# Mutating a minibinder against a VRR-NUC domain-containing protein

The target is a VRR-NUC domain-containing protein from Pectinatus.

Target sequence: MLERDLEHKFKKEVQKRLNAFVWKFVSPGIAGVPDRLVILPNGRCIFAELKKEGETLRPLQLYRRQQLQKMGMAVWVIDSNEKIREFINAYKV

Starting binder sequence: MKKENLSKKGAAKAFEKSMERFAKLAEENGFGKDDVLKLLKGILLTIEYNLVEAYEEEDGDDGDSEEEAKIAKSLAKAVKKLIKKLKKKS

This is the structural model for those sequences.
């Protein structure tokens, strides 16, 4: 599955199923920031990193995820349809 | 995005609390102020970029576009307020 197809599906399914904003994250000029910002109707802010199947986080992406997690924000690695379903189930009301 | 019964003020207030918690945890974990401000800037830019795109787009999900823009404006205000507050703490 192409990463572009996974991006499209993530956006469509999460917007529809979670009634959320799903936006491409605008880099502030620092390395390793996640690909997507998700804002839920309850105001919760979640990050997602889109990866090709079998890819892992690069060192700076891993550092940034750990930093964000310590600041109370979840960062998901979305590398499959199954991960999309897991994401939706985790935040479904 | 379907917004059913979520009020614009309620969504922005909840988001503001989320951003304040983000900043508080960053301080507690000893992260540098510059890094925190850059991350908050990224969130702000993301909201503002998509606010501009919403005004320029006329797609099939029309009925909610104006309300989504109002919500996005409120989200951006919350982030701007926090950035301003953090800059004054130095």
């Amino acid at each position: 599955m192409l990463e572009r197809d996974l991006e499209h599906k993530f956006k469509k399914e999460v917007q529809k199923r979670l009634n959320a904003f799903v936006w491409k994250f605008v880099s502030p000029g620092i390395a390793g920031v996640p690909d997507r910002l998700v804002i839920l109707p309850n105001g919760r802010c979640i990050f997602a990193e889109l990866k090709k199947e079998g890819e892992t986080l690069r060192p700076l992406q891993l550092y940034r995820r750990q930093q964000l997690q310590k600041m109370g924000m979840a960062v998901w690695v979305i590398d499959s349809n199954e991960k999309i379903r897991e994401f939706i189930n985790a935040y479904k009301v | 995005m379907k917004k059913e019964n979520l009020s614009k003020k309620g969504a922005a207030k909840a988001f503001e609390k989320s951003m304040e918690r983000f900043a508080k945890l960053a301080e507690e974990n000893g992260f540098g102020k510059d890094d925190v401000l850059k991350l908050l800037k990224g969130i702000l830019l993301t909201i503002e970029y998509n606010l501009v795109e919403a005004y320029e787009e006329e797609d099939g999900d029309d009925g909610d576009s104006e309300e989504e823009a109002k919500i996005a404006k409120s989200l951006a205000k919350a982030v701007k307020k926090l950035i301003k507050k953090l800059k004054k703490k130095s």

All structures and binding outcomes described here come from a predictive model, and none has been measured.

## Trial 1: Phe31→Trp

The starting design is the first incumbent, the best design so far. Its Phe31 lies in the loop between helices 2 and 3, against the target's Gln67, Lys70 and Met71. Mutating it to tryptophan is expected to hurt, so Phe31 stays.

Trp31 keeps Gln67 and Met71 and reaches target Ile30, but leaves Lys70. Nearby, binder Asn29 loses its hydrogen bond to the Lys70 backbone, and binder Leu39 shifts from target Ile30 and Leu68 to Phe25. The larger ring probably cannot fit without disturbing its neighbours.

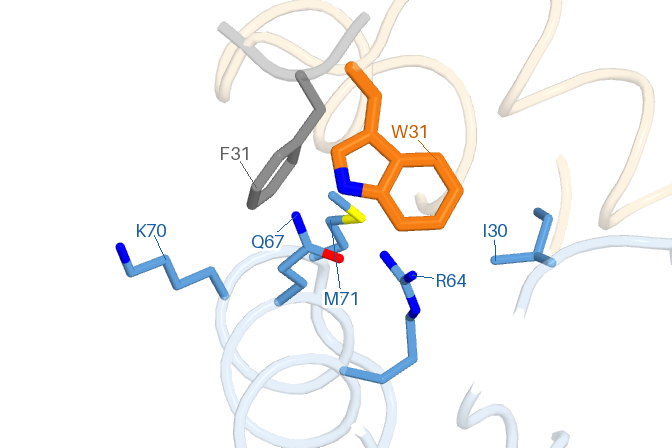
Phe31→Trp beside target Ile30, Arg64, Gln67, Lys70 and Met71, with the old side chain gray, the new one orange and target residues blue. Dashes in these pictures mark polar contacts in a single prediction; the description keeps to bonds found in a majority of the models.

## Trial 2: Ser18→Asn

Ser18, in binder helix 2, forms a hydrogen bond with the backbone of target Gly43. Asparagine here is predicted to be neutral, and the incumbent stands.

Asn18 bonds to the same backbone. A hydroxyl and an amide can both donate a hydrogen bond, which may be why either small polar residue serves.

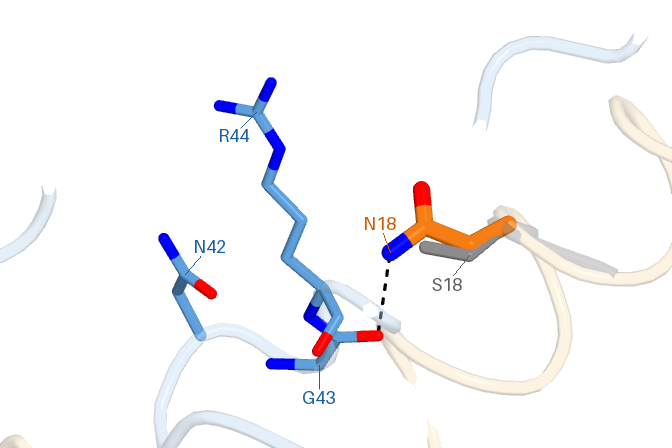
Ser18→Asn with target Asn42, Gly43 and Arg44.

## Trial 3: Thr46→Val

Thr46 in helix 3 sits among the target's Trp23, Phe25 and Leu37 and hydrogen-bonds to the backbone of target Val26. The valine mutant is expected to be a much weaker binder and is discarded.

Val46 touches the same hydrophobic side chains, but the hydrogen bond is gone. Valine has nearly the shape of threonine, with a methyl in place of the hydroxyl, so the comparison points to that hydroxyl. Covering a polar backbone group without giving it a partner is likely to be costly.

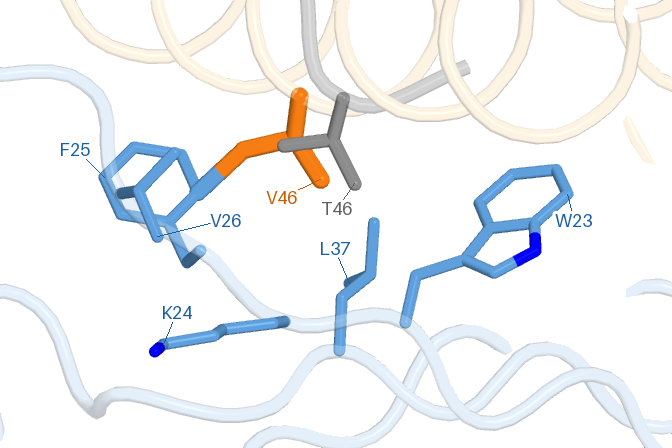
Thr46→Val among target Trp23, Lys24, Phe25, Val26 and Leu37.

## Trial 4: Asn50→Thr

One turn further along helix 3, Asn50 rests against target Trp23. Replacing it with threonine is predicted to be strongly deleterious, so asparagine is retained.

Thr50 still meets Trp23, and the binder even adds contacts, from Leu45 to target Pro28 and from Leu75 to Trp23. The contacts therefore do not explain the result. Possibly the short, branched threonine cannot reproduce the way a flat amide lies beside the indole ring.

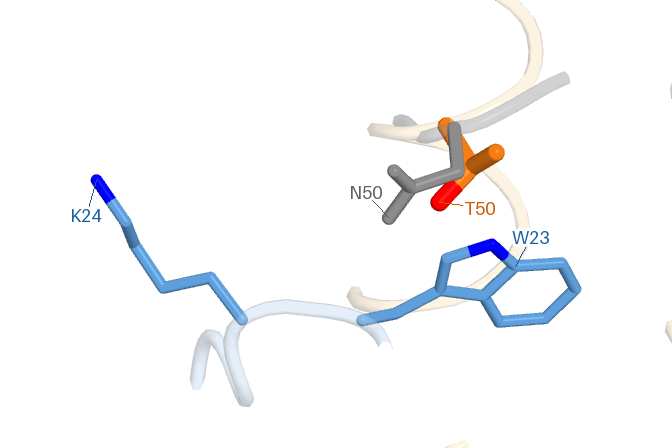
Asn50→Thr next to target Trp23 and Lys24.

## Trial 5: Ile47→Lys

Ile47, also in helix 3, makes a hydrophobic contact with target Trp23. With lysine in its place, the design is far less likely to bind, by the model, and the incumbent remains.

The mutant cannot be placed reliably on the target, so there are no new contacts to interpret. A plausible cause is that lysine brings a charge into a nonpolar part of the interface, where it would have to shed water with little compensation.

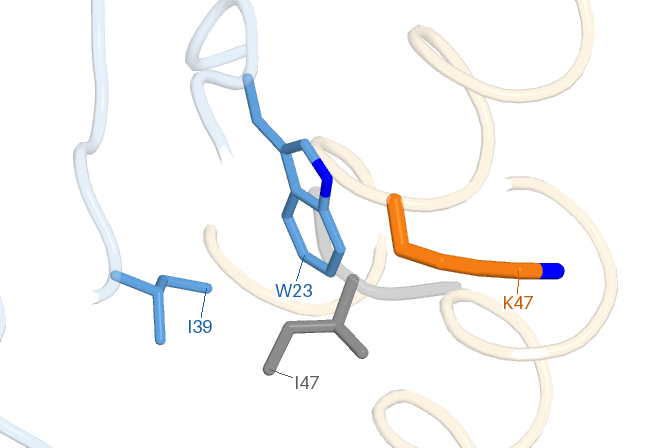
Ile47→Lys with target Trp23 and Ile39.

## Trial 6: Leu6→Tyr

Leu6 in helix 1 touches target Pro41. Tyrosine is expected neither to help nor to hurt, and it is not adopted.

Tyr6 lies against Val93, the target's last residue, instead of Pro41, while binder Asn29 adds packing against target Lys70. That position 6 can change partners so easily suggests a peripheral role.

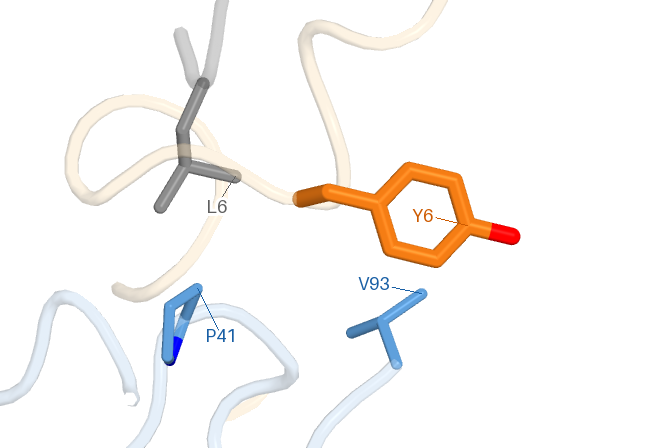
Leu6→Tyr near target Pro41 and Val93, with the old binder laid onto the new pose.

## Trial 7: Leu25→Met

Leu25 in helix 2 leans on target Met71. The methionine mutant is an equally good predicted binder, or nearly so, which leaves the incumbent in place.

Met25 keeps that contact and extends to target Gly72. Both side chains are hydrophobic and similar in volume, and the extra reach seems to add little.

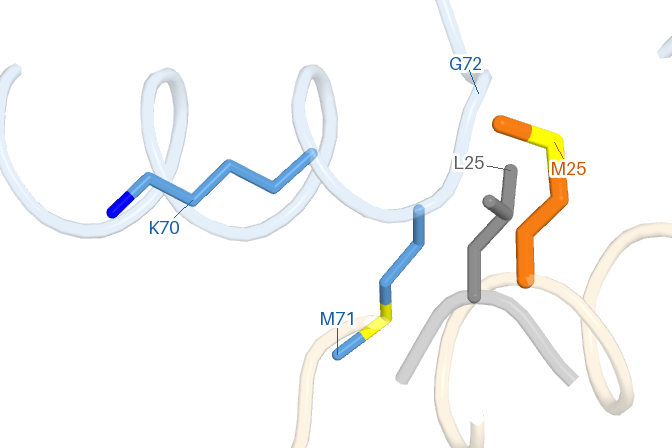
Leu25→Met beside target Lys70, Met71 and Gly72.

## Trial 8: Ala14→Leu

Ala14 in helix 2 only grazes the target's Asn42 and Gly43. Enlarging it to leucine is predicted to be neutral, so alanine stays.

Leu14 does make fuller contact with Asn42. That partner is a polar loop residue, however, and probably offers little reward for added hydrophobic surface.

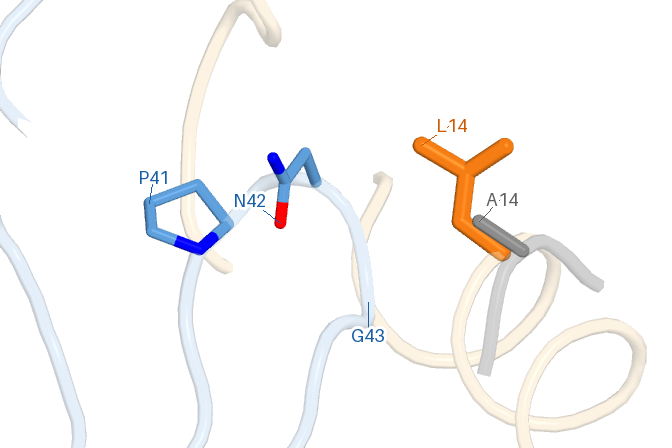
Ala14→Leu with target Pro41, Asn42 and Gly43.

## Trial 9: Leu75→Phe

From helix 4, Leu75 meets target Phe21 and Ile39. With phenylalanine, the design is about as likely to bind, by the model, and the mutation is set aside.

Phe75 has the same partners. This patch appears to accept either an aliphatic or an aromatic side chain, with no evident bonus for putting a ring beside Phe21.

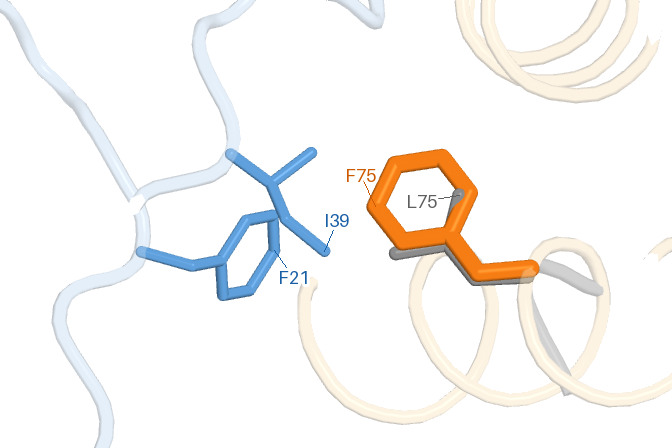
Leu75→Phe against target Phe21 and Ile39.

## Trial 10: Tyr49→Lys

Tyr49 in helix 3 makes only glancing contact with target Val26. Lysine is expected to make little difference, and the incumbent is unchanged.

Lys49 settles against Val26, and binder Asn50 gains a hydrogen bond to target Trp23. Position 49 is probably more exposed than position 47, letting lysine use its hydrocarbon stem for contact while its charge stays in water.

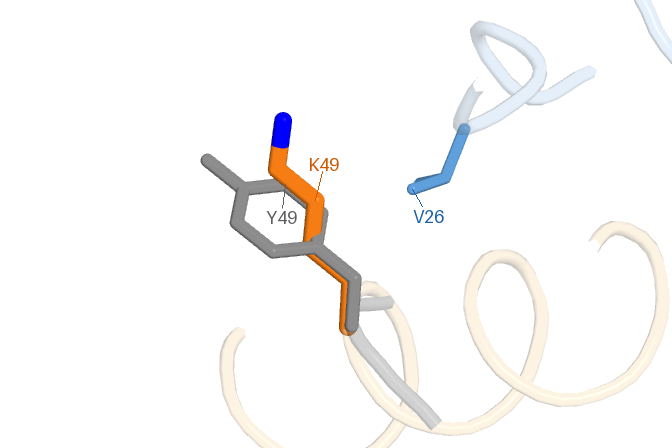
Tyr49→Lys beside target Val26.

## Trial 11: Leu6→Ile

Leu6, the helix 1 neighbour of target Pro41, now becomes its isomer isoleucine. The mutation is predicted to be neutral and is not kept.

Ile6 has no consistent contact with the target. Both tyrosine and isoleucine give up Pro41 without a clear penalty, so this contact looks dispensable.

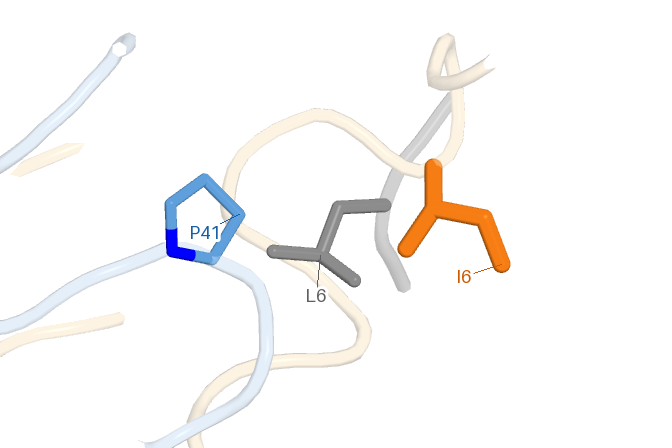
Leu6→Ile near target Pro41.

## Trial 12: Met1→Ile

Met1, at the binder's amino terminus, has no lasting partner on the target. Isoleucine is expected neither to help nor to hurt, so methionine remains.

Ile1 finds no partner either, and the exchange presumably lies too far from the interface to matter.

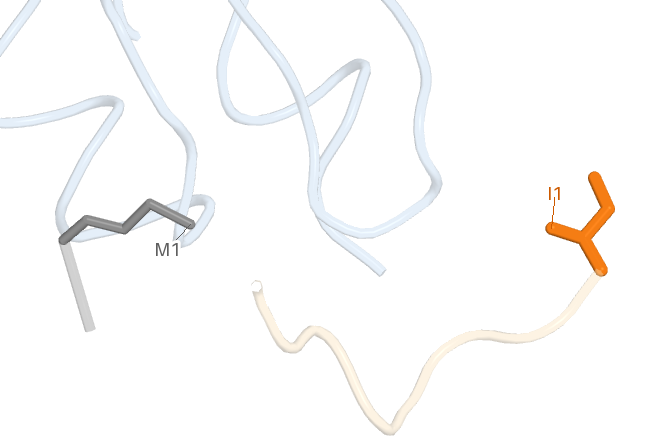
Met1→Ile, with the old binder laid onto the new pose and no target residue close enough to draw.

## Trial 13: Lys2→Glu

Lys2 begins helix 1 and does not steadily engage the target. Reversing its charge with glutamate gives a comparable predicted binder, and the incumbent holds.

Glu2 is likewise unengaged. Charges can act at a distance, but this one seems to have little influence on the target.

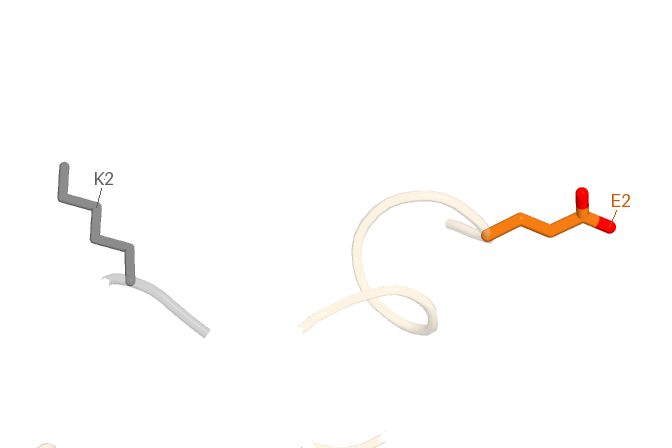
Lys2→Glu, with the old binder superimposed on the new pose and no target residue near enough to show.

## Trial 14: Phe22→Ala

Phe22 projects from helix 2 onto a hydrophobic patch formed by target Leu68, Met71 and Met73. Cutting it back to alanine is predicted to be beneficial, and this mutant becomes the incumbent.

Ala22 touches only Met71, but contacts change elsewhere. Binder Asp35 forms a salt bridge with target Arg64, and binder Asn50 hydrogen-bonds to target Trp23. Binder Asn29 trades its hydrogen bond to the target's Lys70 backbone for packing against that residue. One reading is that the ring props the two proteins apart, and removing it lets the wider interface settle. A side chain can have well-matched partners and still be too large for its place.

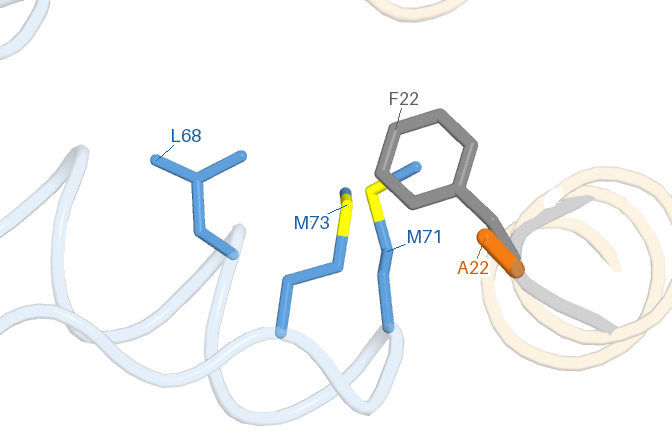
Phe22→Ala facing target Leu68, Met71 and Met73.

## Trial 15: Phe31→Leu

In the incumbent, which now carries Ala22, the loop residue Phe31 still contacts target Gln67, Lys70 and Met71. The leucine mutant is expected to be a stronger binder and takes over as incumbent, with both mutations.

Leu31 keeps the same partners. In helix 2, binder Ala14 gains contact with target Asn42 and binder Met19 with target Met73, while binder Ala26 exchanges its Met71 contact for a backbone-to-backbone hydrogen bond with Lys70. Binder Leu39 leaves target Ile30, and the Asp35 salt bridge disappears, so that bridge seems unnecessary. A smaller residue may let helix 2 sit more snugly. This fits the tryptophan result too, although that trial has Phe22 present.

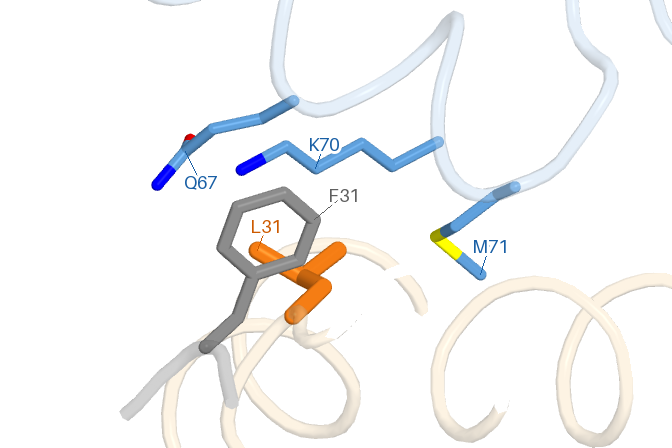
Phe31→Leu against target Gln67, Lys70 and Met71.

## Trial 16: Leu31→Val

The new Leu31, lying against target Gln67, Lys70 and Met71, is shortened to valine. This is predicted to be neutral, and leucine is carried forward.

Val31 no longer reaches Met71. Binder Ala26 returns to Met71 and loses its backbone hydrogen bond, binder Leu39 moves from Met71 to target Ile30, and binder Met19 leaves target Met73. Binder Asp35 picks up target Gln67. These exchanges appear to balance, so shrinking beyond leucine brings no further advantage.

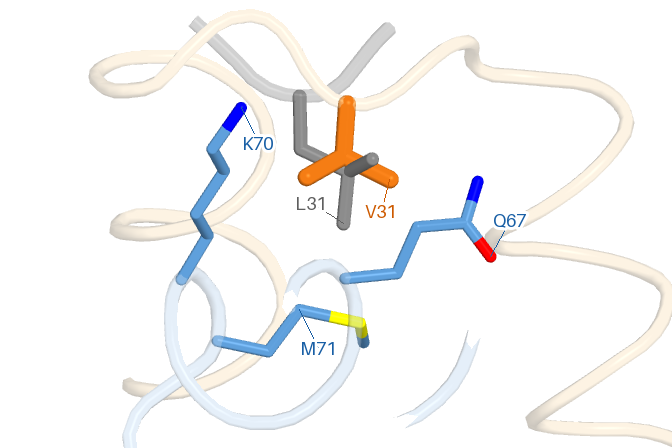
Leu31→Val with target Gln67, Lys70 and Met71.

## Trial 17: Lys2→Asn

Lys2 in helix 1, still without a regular target contact, is changed to asparagine. The design is about as likely to bind as the incumbent, by the model, so lysine stays.

Asn2 touches the target's terminal Val93. As with Tyr6, reaching this chain end seems to be worth little, perhaps because termini tend to be mobile.

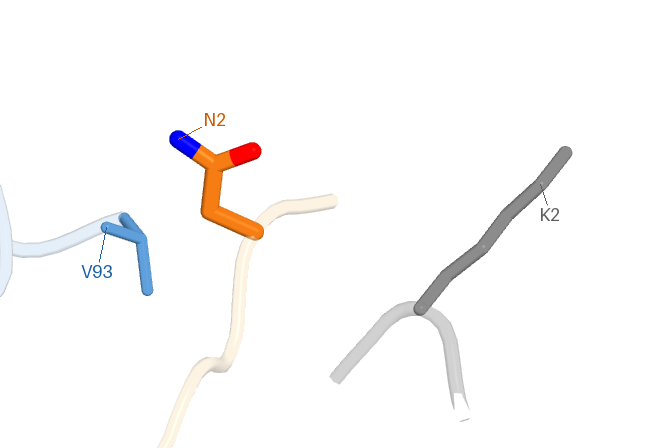
Lys2→Asn near target Val93, with the old binder laid onto the new pose.

## Trial 18: Leu25→Met

Leu25 still rests on target Met71, and methionine is now tried alongside Ala22 and Leu31. The mutation is again predicted to be neutral and is not adopted.

Met25 contacts target Met71 and Gly72, just as in trial 7. Trimming the nearby aromatic residues apparently creates no need for a longer side chain here.

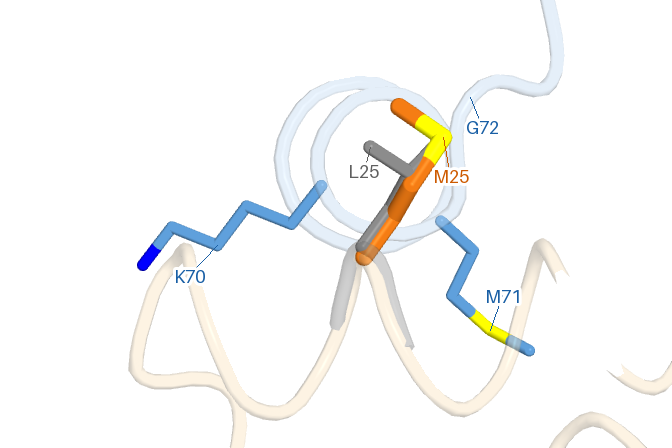
Leu25→Met in the Ala22 and Leu31 background, beside target Lys70, Met71 and Gly72.

## The final design: Phe22→Ala and Phe31→Leu

The best design overall is the incumbent from trial 15. It is a better predicted binder than the start, and its interface is modelled with confidence.

Final binder sequence: MKKENLSKKGAAKAFEKSMERAAKLAEENGLGKDDVLKLLKGILLTIEYNLVEAYEEEDGDDGDSEEEAKIAKSLAKAVKKLIKKLKKKS

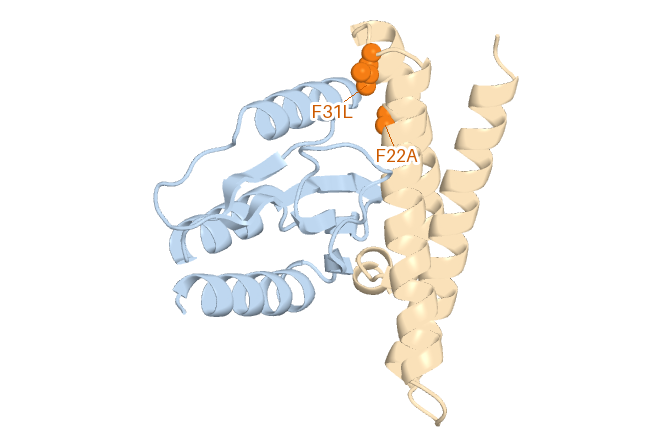
The whole final complex, with the target pale blue, the binder pale orange and the mutated side chains, Ala22 and Leu31, as orange spheres.

## What this target wants from a binder

The predictions favor preserving the face of helix 3 that meets target Trp23 and its neighbours. Binder position 46 is best left as threonine, which combines packing with a hydrogen bond to the target's Val26 backbone. Position 47 suits the hydrophobic isoleucine, and position 50 the amide of asparagine. Valine, lysine and threonine at these respective positions are each expected to hurt greatly, although they are the only alternatives tried.

Around target Met71, the predictions favor less bulk: alanine at binder position 22 and, alongside it, leucine or valine at 31. Large aromatic rings at these positions are best avoided.

Elsewhere the model is more tolerant. It accepts serine or asparagine at binder position 18 for bonding to target Gly43, leucine or methionine at 25, and leucine or phenylalanine at 75 against target Phe21 and Ile39. The mutations tried at binder positions 1, 2, 6, 14 and 49 bring no predicted gain, even when they add a contact. Overall, the predictions favor keeping the chemistry around target Trp23 intact and using compact nonpolar side chains near target Met71.